The target is a carrier domain-containing protein from Stappiaceae.

Target sequence: MNIELQERAVELSWLINWFREQNPTLASLADDDMESADFFAAEYIDSFGVIMLIEAAEQEFGIKFDEDDFQNRTFSKVSGLADIIRDKRTP

Starting nanobody, numbered sequentially like the target: DVQLQASGGGSVQAGGSLRLSCVASQNIRRFVILGWYRQVPGSQRERVALIFSFNAIYAGSVEGRFTISRDNAKNSIYLQMNNLKPEDSAVYYCRAVGRSSYWGQGTQVTVSS

The two are predicted to dock like this:
């Protein structure tokens, strides 16, 4: 069993489902394609959607994003955001 | 409470350049999205250029001609506009988005044929 893959699977699955709920046109994309995408450049959501995403992720996972998270180059990628959420959940 | 002060607009001939500036009253590292929108009378504000973290995104009509940048030390956002066209004439607004959304006052850009 790949422990590294299992440890972030919850965050990644939640994000993929959340994006699909916001944008039904994503239903036809493979999970792997969504995982590697820059969700803002690919227009999965707009800027209001980013505000909603931050709040939803903080509420779901009991975390708080900070300035360093917002300045992280990978924040805009689905996989990168999943990693950031995972890291903030782990002491 | 965040205030954004936009400046740098003016009148130029087609093919000219302008540089817009926007100074924030607070640390711009707090915002996940920084950018510029524009509006002509009777239309909605349209996205021109945004920075999401370090990723810049441009409207197709300005790509290759406009460059957005930021200077965290000066709490400032810039829009370098090159090879300006009459259709770029608009009021330009800066925006900062974090847990809330903030708009600057507009600065007029007028491009003559």
């Amino acid at each position: 069993m790949n422990i590294e893959l299992q440890e972030r699977a919850v965050e990644l699955s939640w994000l993929i489902n959340w994006f699909r709920e916001q944008n039904p046109t994503l239903a036809s994309l493979a999970d792997d394609d969504m995982e590697s995408a820059d969700f803002f450049a690919a227009e999965y959501i707009d800027s209001f959607g980013v505000i909603m995403l931050i709040e939803a992720a903080e509420q779901e996972f009991g975390i708080k994003f900070d300035e360093d998270d917002f300045q992280n180059r990978t924040f805009s990628k689905v996989s990168g955001l999943a990693d950031i959420i995972r890291d903030k959940r782990t002491p | 409470d965040v205030q954004l002060q936009a400046s740098g607009g003016g009148s130029v001939q087609a093919g000219g350049s302008l540089r817009l500036s926007c100074v924030a009253s607070q640390n711009i590292r707090r915002f996940v999205i920084l950018g510029w929108y524009r509006q002509v009378p009777g239309s909605q504000r349209e996205r021109v250029a945004l920075i999401f973290s370090f990723n810049a995104i441009y409207a197709g009509s300005v790509e290759g001609r406009f460059t957005i940048s930021r200077d965290n030390a000066k709490n400032s956002i810039y829009l370098q506009m090159n090879n300006l066209k009459p259709e770029d004439s608009a009021v330009y607004y800066c925006r900062a988005v974090g847990r809330s959304s903030y708009w600057g006052q507009g600065t007029q850009v007028t491009v003559s044929s």

All structures and binding outcomes described here are computed predictions, not measurements.

## Candidate 1: R29H and G98L

In the binder's CDR1, R29 forms salt bridges with target E67 and D68 and contacts Q71, while G98 in CDR3 only grazes target I51. With R29H and G98L, the predicted association deteriorates sharply, and the starting sequence remains the working design. No reliable pose emerges. Histidine is shorter than arginine and mostly uncharged, which could cost the salt bridges, but either substitution may be responsible.

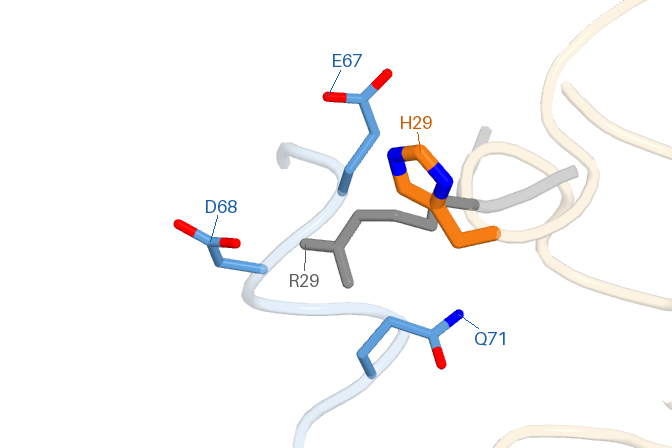
R29H beside target E67, D68 and Q71, with the old side chain in gray, the new one in orange and target residues in blue. Each close-up shows one of several predicted models, with close polar atoms joined by dashes; the text follows the consensus of the predictions, so the two can differ.

## Candidate 2: S53A

S53 in CDR2 hydrogen-bonds to the backbone of target F70. Following S53A, predicted affinity increases greatly, and this becomes the working design. Alanine packs against target F75, and binder R30, R47 and F52 gain contacts with target E67, F40 and D38, respectively. A methyl group probably suits this aromatic neighborhood better than a hydroxyl, which must shed water to bind.

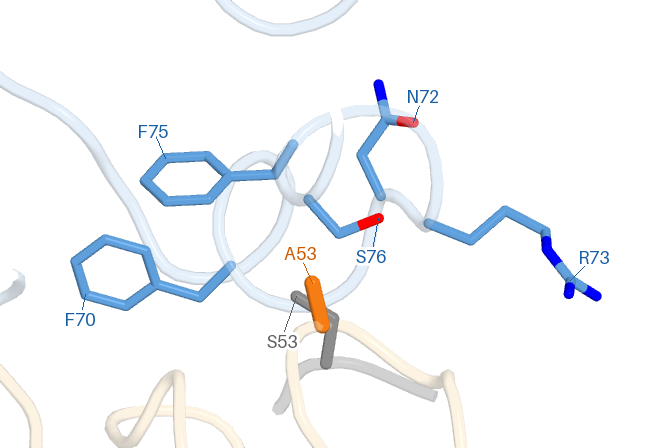
S53A near target F70, N72 and F75.

## Candidate 3: F52D and S101G

F52 in CDR2 rests against target D38, F39, F40, F75 and S76, whereas S101 in CDR3 brushes target I51. The binder bearing F52D and S101G is predicted to engage far less tightly than the working design, which stays. The pose changes: D52 meets target S47 and F48, and G101 has no lasting contact. A carboxylate is probably unwelcome among phenylalanines, though the glycine may also contribute.

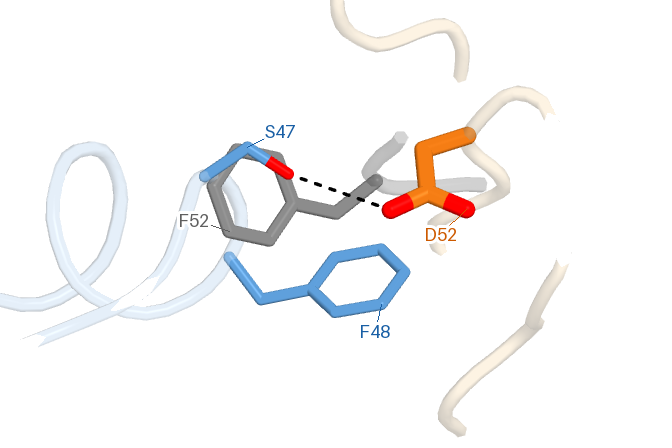
F52D near target S47 and F48, with the old binder laid onto the new pose.

## Candidate 4: F52Q and G98Y

Binder F52 occupies the target's aromatic patch, and G98 lightly touches target I51 and I54. With F52Q and G98Y, the modelled association seems to hold, and the working design is retained. Q52 packs against target F40 and hydrogen-bonds to S76 and the F70 backbone, while Y98 reaches F70. These contacts may offset the missing phenyl ring.

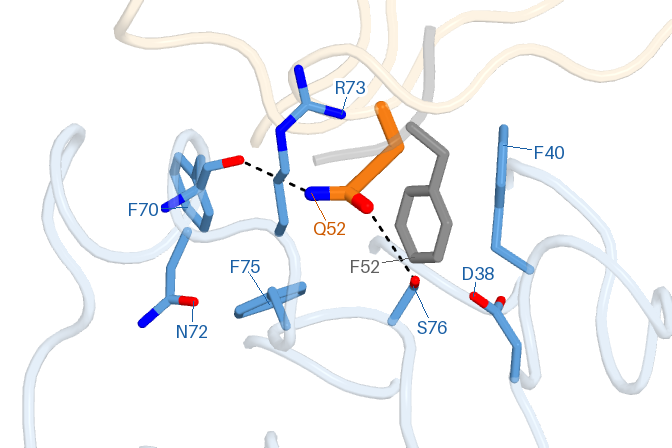
F52Q among target F40, F70, F75 and S76.

## Candidate 5: R30H and I57R

R30 in CDR1 forms a salt bridge with target E67, and I57 in CDR2 covers target F40 and A41. Following R30H and I57R, predicted affinity falls steeply, so neither is kept. H30 still hydrogen-bonds to E67, while R57 contacts target E43 and the F40 backbone. Losing a charge pair, nonpolar cover or both could explain the decline.

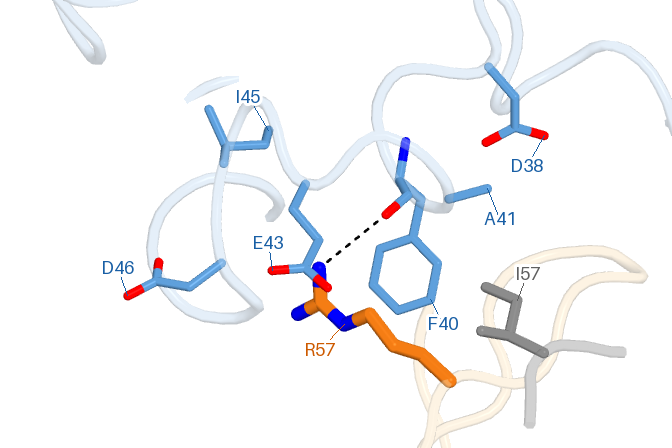
I57R near target F40, A41 and E43.

## Candidate 6: A53P

Binder A53 packs against target F75. The binder bearing A53P is expected to engage less tightly than the working design, so alanine stays. Proline leans on target Q71 instead, and binder I33 and R47 lose contact with target S47 and F40, respectively. The rigid ring may shift the loop.

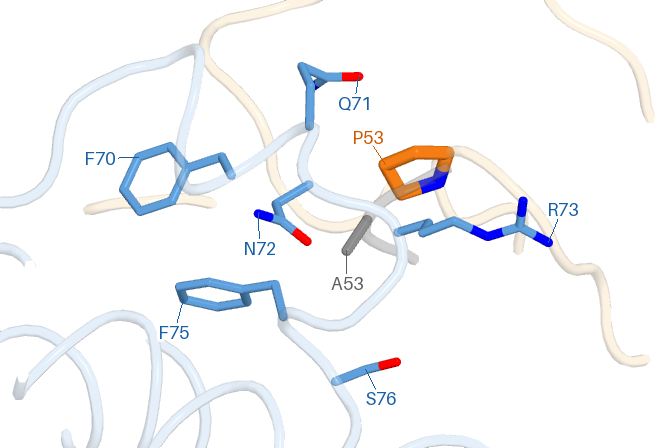
A53P near target Q71 and F75.

## Candidate 7: S100V

S100 in CDR3 makes glancing contact with target I51. With S100V, the predicted association deteriorates, and serine is retained. Valine comes no more firmly against I51, and a hydrogen bond from binder R47 to target F40 disappears. The local contacts do not explain the result.

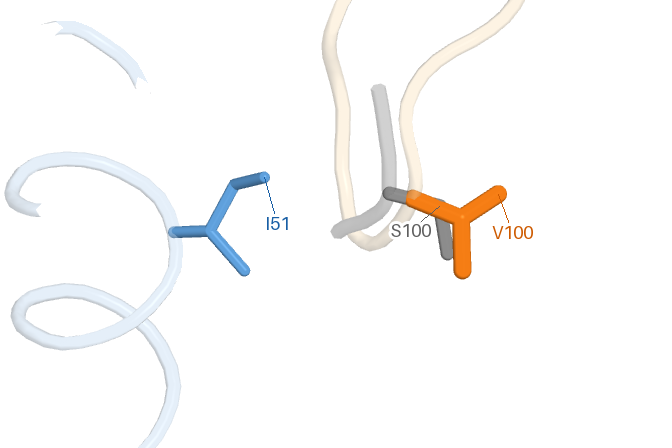
S100V beside target I51.

## Candidate 8: R30N and I33T

Binder R30 pairs with target E67, and I33 in CDR1 packs against target F40, S47 and V50. Following R30N and I33T, computed affinity drops far below that of the working design, which is unchanged. N30 merely skims target E67 and F70, and T33 keeps only F40. The lost salt bridge and the smaller, more polar residue at 33 are both plausible causes.

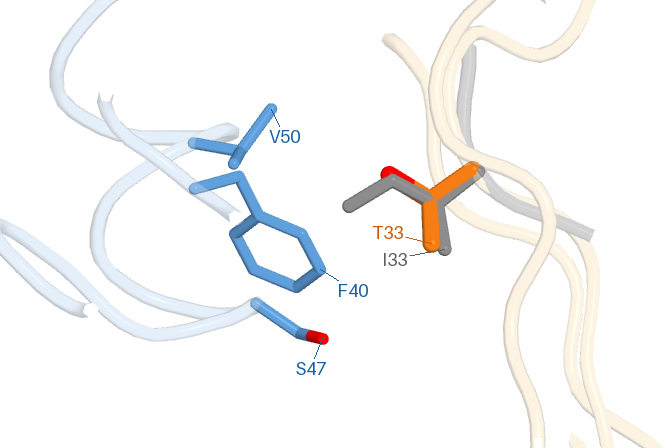
I33T near target F40, S47 and V50.

## Candidate 9: V32I and N55S

V32 in CDR1 touches target F70 and F75, while N55 in CDR2 hydrogen-bonds to target R73 and S76. The binder bearing V32I and N55S is predicted to engage more tightly and becomes the working design. I32 spans the target's helical residues I51, I54 and F70. S55 touches target F40 and hydrogen-bonds to D38, and binder R47 gains a salt bridge with target E43. Better nonpolar filling, the rearranged polar contacts or both may help.

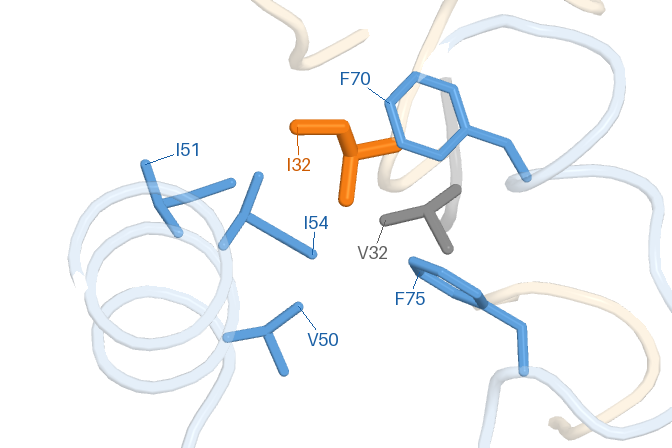
V32I near target I51, I54, F70 and F75.

## Candidate 10: R29A and I33L

Binder R29 pairs with target E67 and D68, and I33 lies against target S47 and V50. With R29A and I33L, the modelled association weakens, and both are set aside. A29 still contacts target Q71 but cannot form salt bridges, while L33 trades target V50 for F40. Lost charge complementarity is a likely cost, although leucine's different shape may also matter.

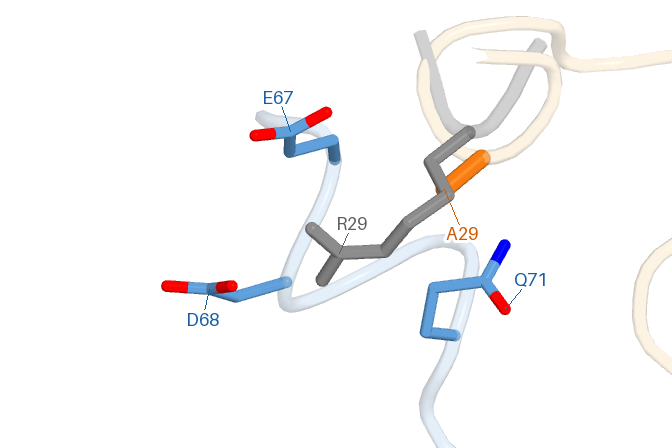
R29A beside target E67, D68 and Q71.

## Candidate 11: F52M and A56T

Binder F52 contacts target F39, F40, V50, F75 and S76, while A56 in CDR2 grazes F40. Following F52M and A56T, predicted affinity increases, and both enter the working design. M52 keeps the same partners, T56 brushes target F40 and A41, and binder I33 regains F40. Flexible methionine may settle more easily among the aromatic rings, but its effect cannot be separated from threonine's.

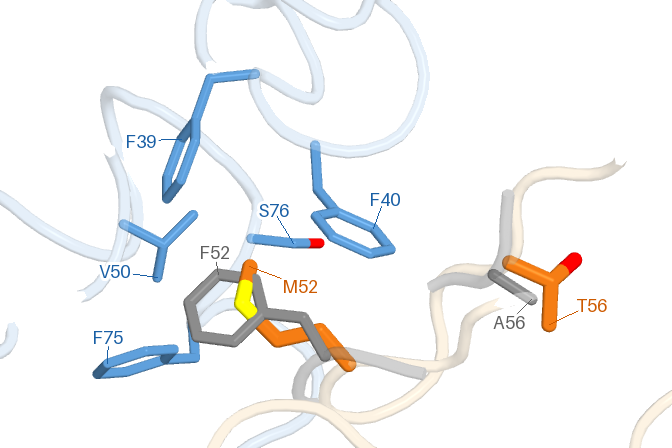
F52M and A56T, with target F39, F40, V50, F75 and S76.

## Candidate 12: I32L and A53G

Binder I32 now packs against target F70, and A53 lightly touches target F70, N72 and F75. The binder bearing I32L and A53G is expected to engage less tightly than the working design, which stands. L32 additionally reaches target V50, I51, I54 and F75, but G53 only grazes F70, and binder M52 loses V50. Glycine may loosen CDR2, or leucine may crowd its neighbors.

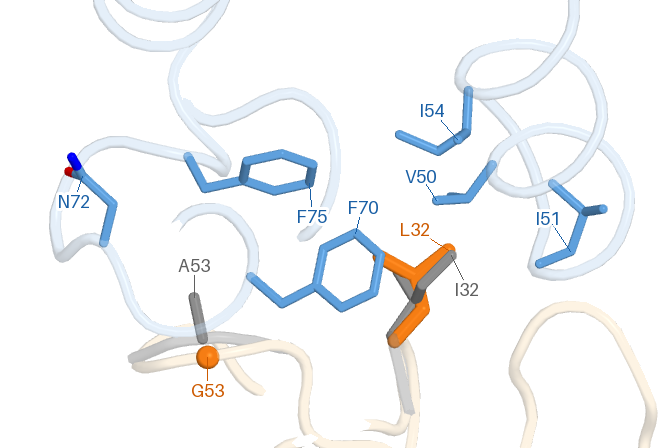
I32L and A53G near target V50, I54, F70 and F75.

## Candidate 13: G98L

Binder G98 has only faint contact with target I51. With G98L alone, the predicted association deteriorates markedly, so glycine stays. Leucine reaches target F70, but hydrogen bonds vanish between binder N27 and target E67, and between binder R99 and the target's F65 backbone. Leucine may displace these anchors. Size alone is an unlikely explanation, since tyrosine was tolerated here alongside F52Q.

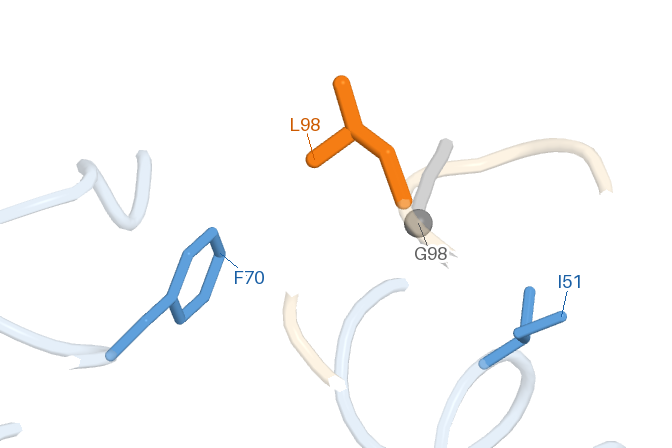
G98L near target I51 and F70.

## Candidate 14: S55D and R95I

Binder S55 hydrogen-bonds to target D38, whereas R95 in CDR3 has no persistent target contact. Following S55D and R95I, computed affinity decreases greatly, and neither is adopted. D55 contacts target F40 and S76 but brings its negative charge close to D38. Repulsion is a likely cause, though I95, also out of contact, could act indirectly.

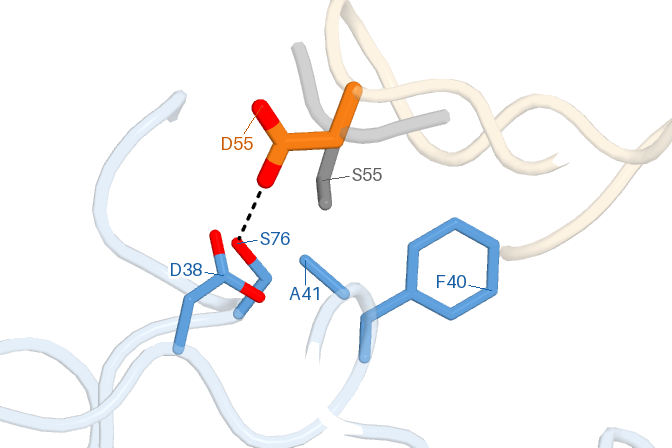
S55D near target D38, F40 and S76.

## Candidate 15: I32W and F54E

Binder I32 rests on target F70, and F54 in CDR2 lies against target R73. The binder bearing I32W and F54E is predicted to engage far less tightly, leaving the working design in place. W32 extends across target V50, I51, I54 and F70, while E54 touches R73 without forming a salt bridge. Tryptophan may be too bulky, or the aromatic ring at 54 may be missed.

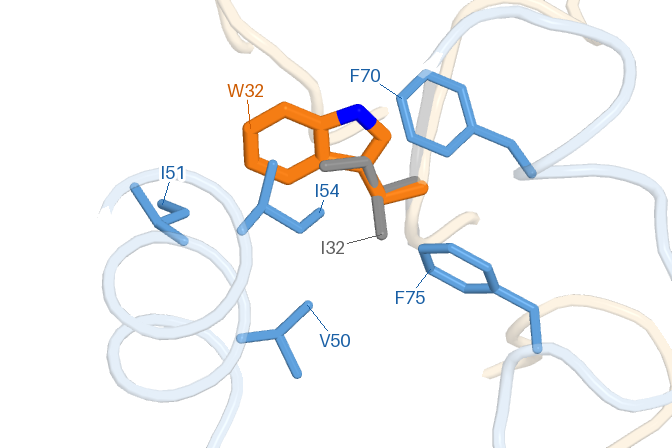
I32W among target V50, I51, I54 and F70.

## Candidate 16: I33R

Binder I33 sits against target F40, S47 and V50. With I33R, the modelled association deteriorates severely, and isoleucine is kept. The complex has no dependable pose. A long, charged side chain probably cannot be accommodated on this largely nonpolar surface.

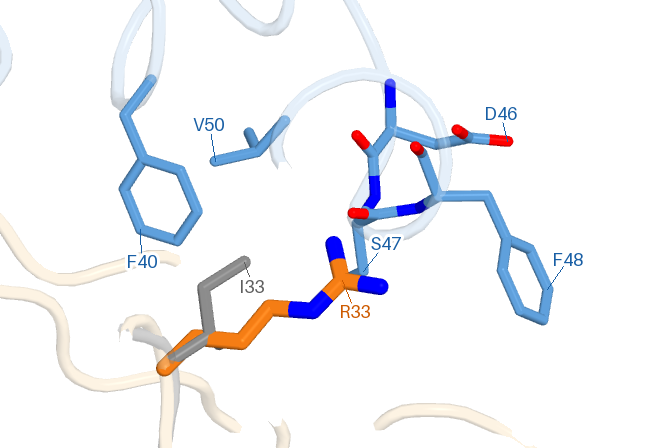
I33R laid onto the earlier design's pose, near target F40, S47 and V50.

## Candidate 17: I33Y and G98E

Binder I33 covers target F40, S47 and V50, and G98 skims target I51. Following I33Y and G98E, predicted affinity falls far below that of the working design, so both are dropped. Y33 retains only S47, hydrogen-bonding to its backbone, and E98 remains at the edge of I51. Tyrosine may fit poorly, and glutamate adds charge beside a hydrophobic residue.

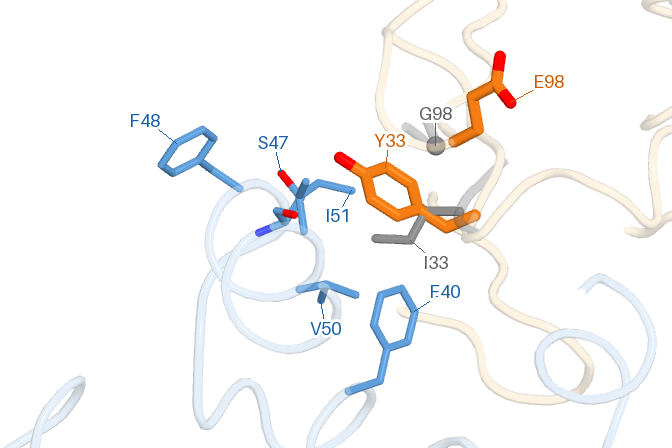
I33Y and G98E near target F40, S47, V50 and I51.

## Candidate 18: I57M and R95V

Binder I57 packs against target F40, A41 and E43, while R95 makes no regular contact. The binder bearing I57M and R95V is expected to engage less tightly, and the working design stays. M57 loses A41, and V95 finds no steady partner. Isoleucine's branched shape may fit better, or R95 may support the binder's own loop.

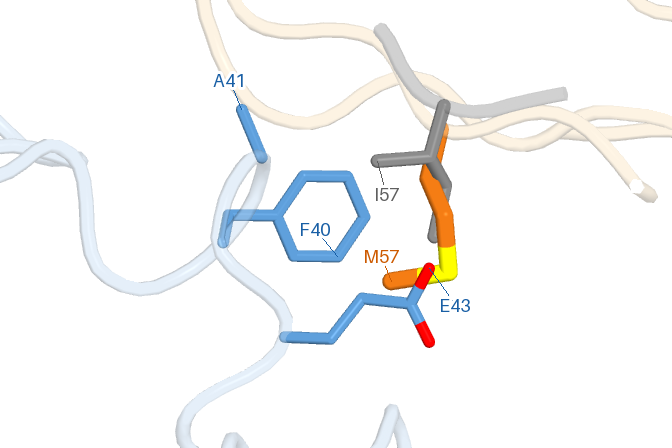
I57M beside target F40, A41 and E43.

## Candidate 19: I32W and F54L

Binder I32 contacts target F70, and F54 contacts target R73. With I32W and F54L, the predicted association deteriorates sharply, and neither is retained. W32 touches target I51, I54 and F70, and L54 still meets R73. Both tryptophan candidates fare poorly, suggesting excess bulk, but both also remove a ring that could interact favorably with arginine.

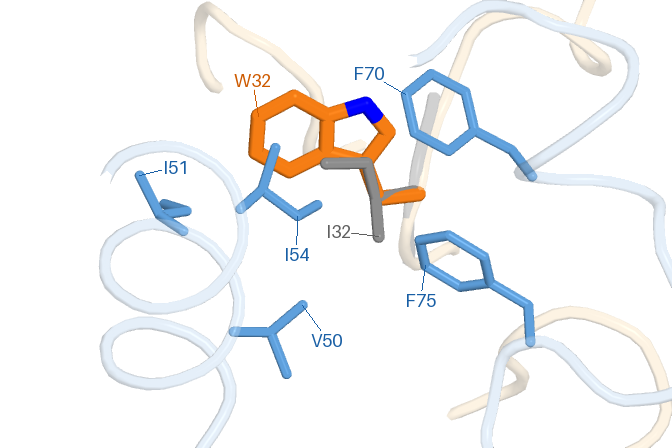
I32W near target I51, I54 and F70.

## What the predictions favor

The best design overall is candidate 11, carrying V32I, F52M, S53A, N55S and A56T. It is predicted to bind far more strongly than the starting nanobody, with a confidently modelled interface.

Final sequence: DVQLQASGGGSVQAGGSLRLSCVASQNIRRFIILGWYRQVPGSQRERVALIMAFSTIYAGSVEGRFTISRDNAKNSIYLQMNNLKPEDSAVYYCRAVGRSSYWGQGTQVTVSS

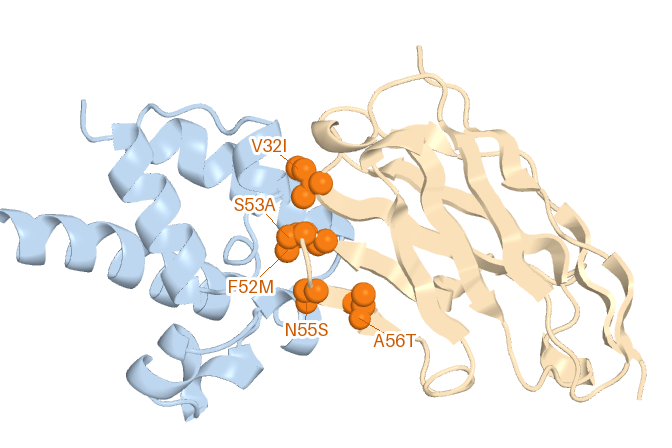
The final complex, with the target in pale blue, the binder in pale orange and side chains that differ from the start as orange spheres.

The predictions favor moderately sized nonpolar side chains against target F39, F40, V50, F70 and F75. These include isoleucine at binder positions 32, 33 and 57, and methionine or phenylalanine at 52, with L50 and V97 covering target F40 and I51. Position 53 favors alanine, the only retained substitution whose benefit is isolated.

Around this core, the favored design matches the target's acidic residues. Binder R29 pairs with target E67 and D68, R47 with E43, and R99 with E58, while neutral S55 hydrogen-bonds to D38. Binder R30 and F54 also seem worth keeping, although they were changed only in pairs.

Single substitutions argue against arginine at binder position 33, proline at 53, leucine at 98 and valine at 100. Paired substitutions suggest avoiding aspartate at 52 or 55 and tryptophan at 32. Touching more of the target does not by itself improve predicted binding, so the models appear to favor a close nonpolar fit that leaves the surrounding polar anchors intact.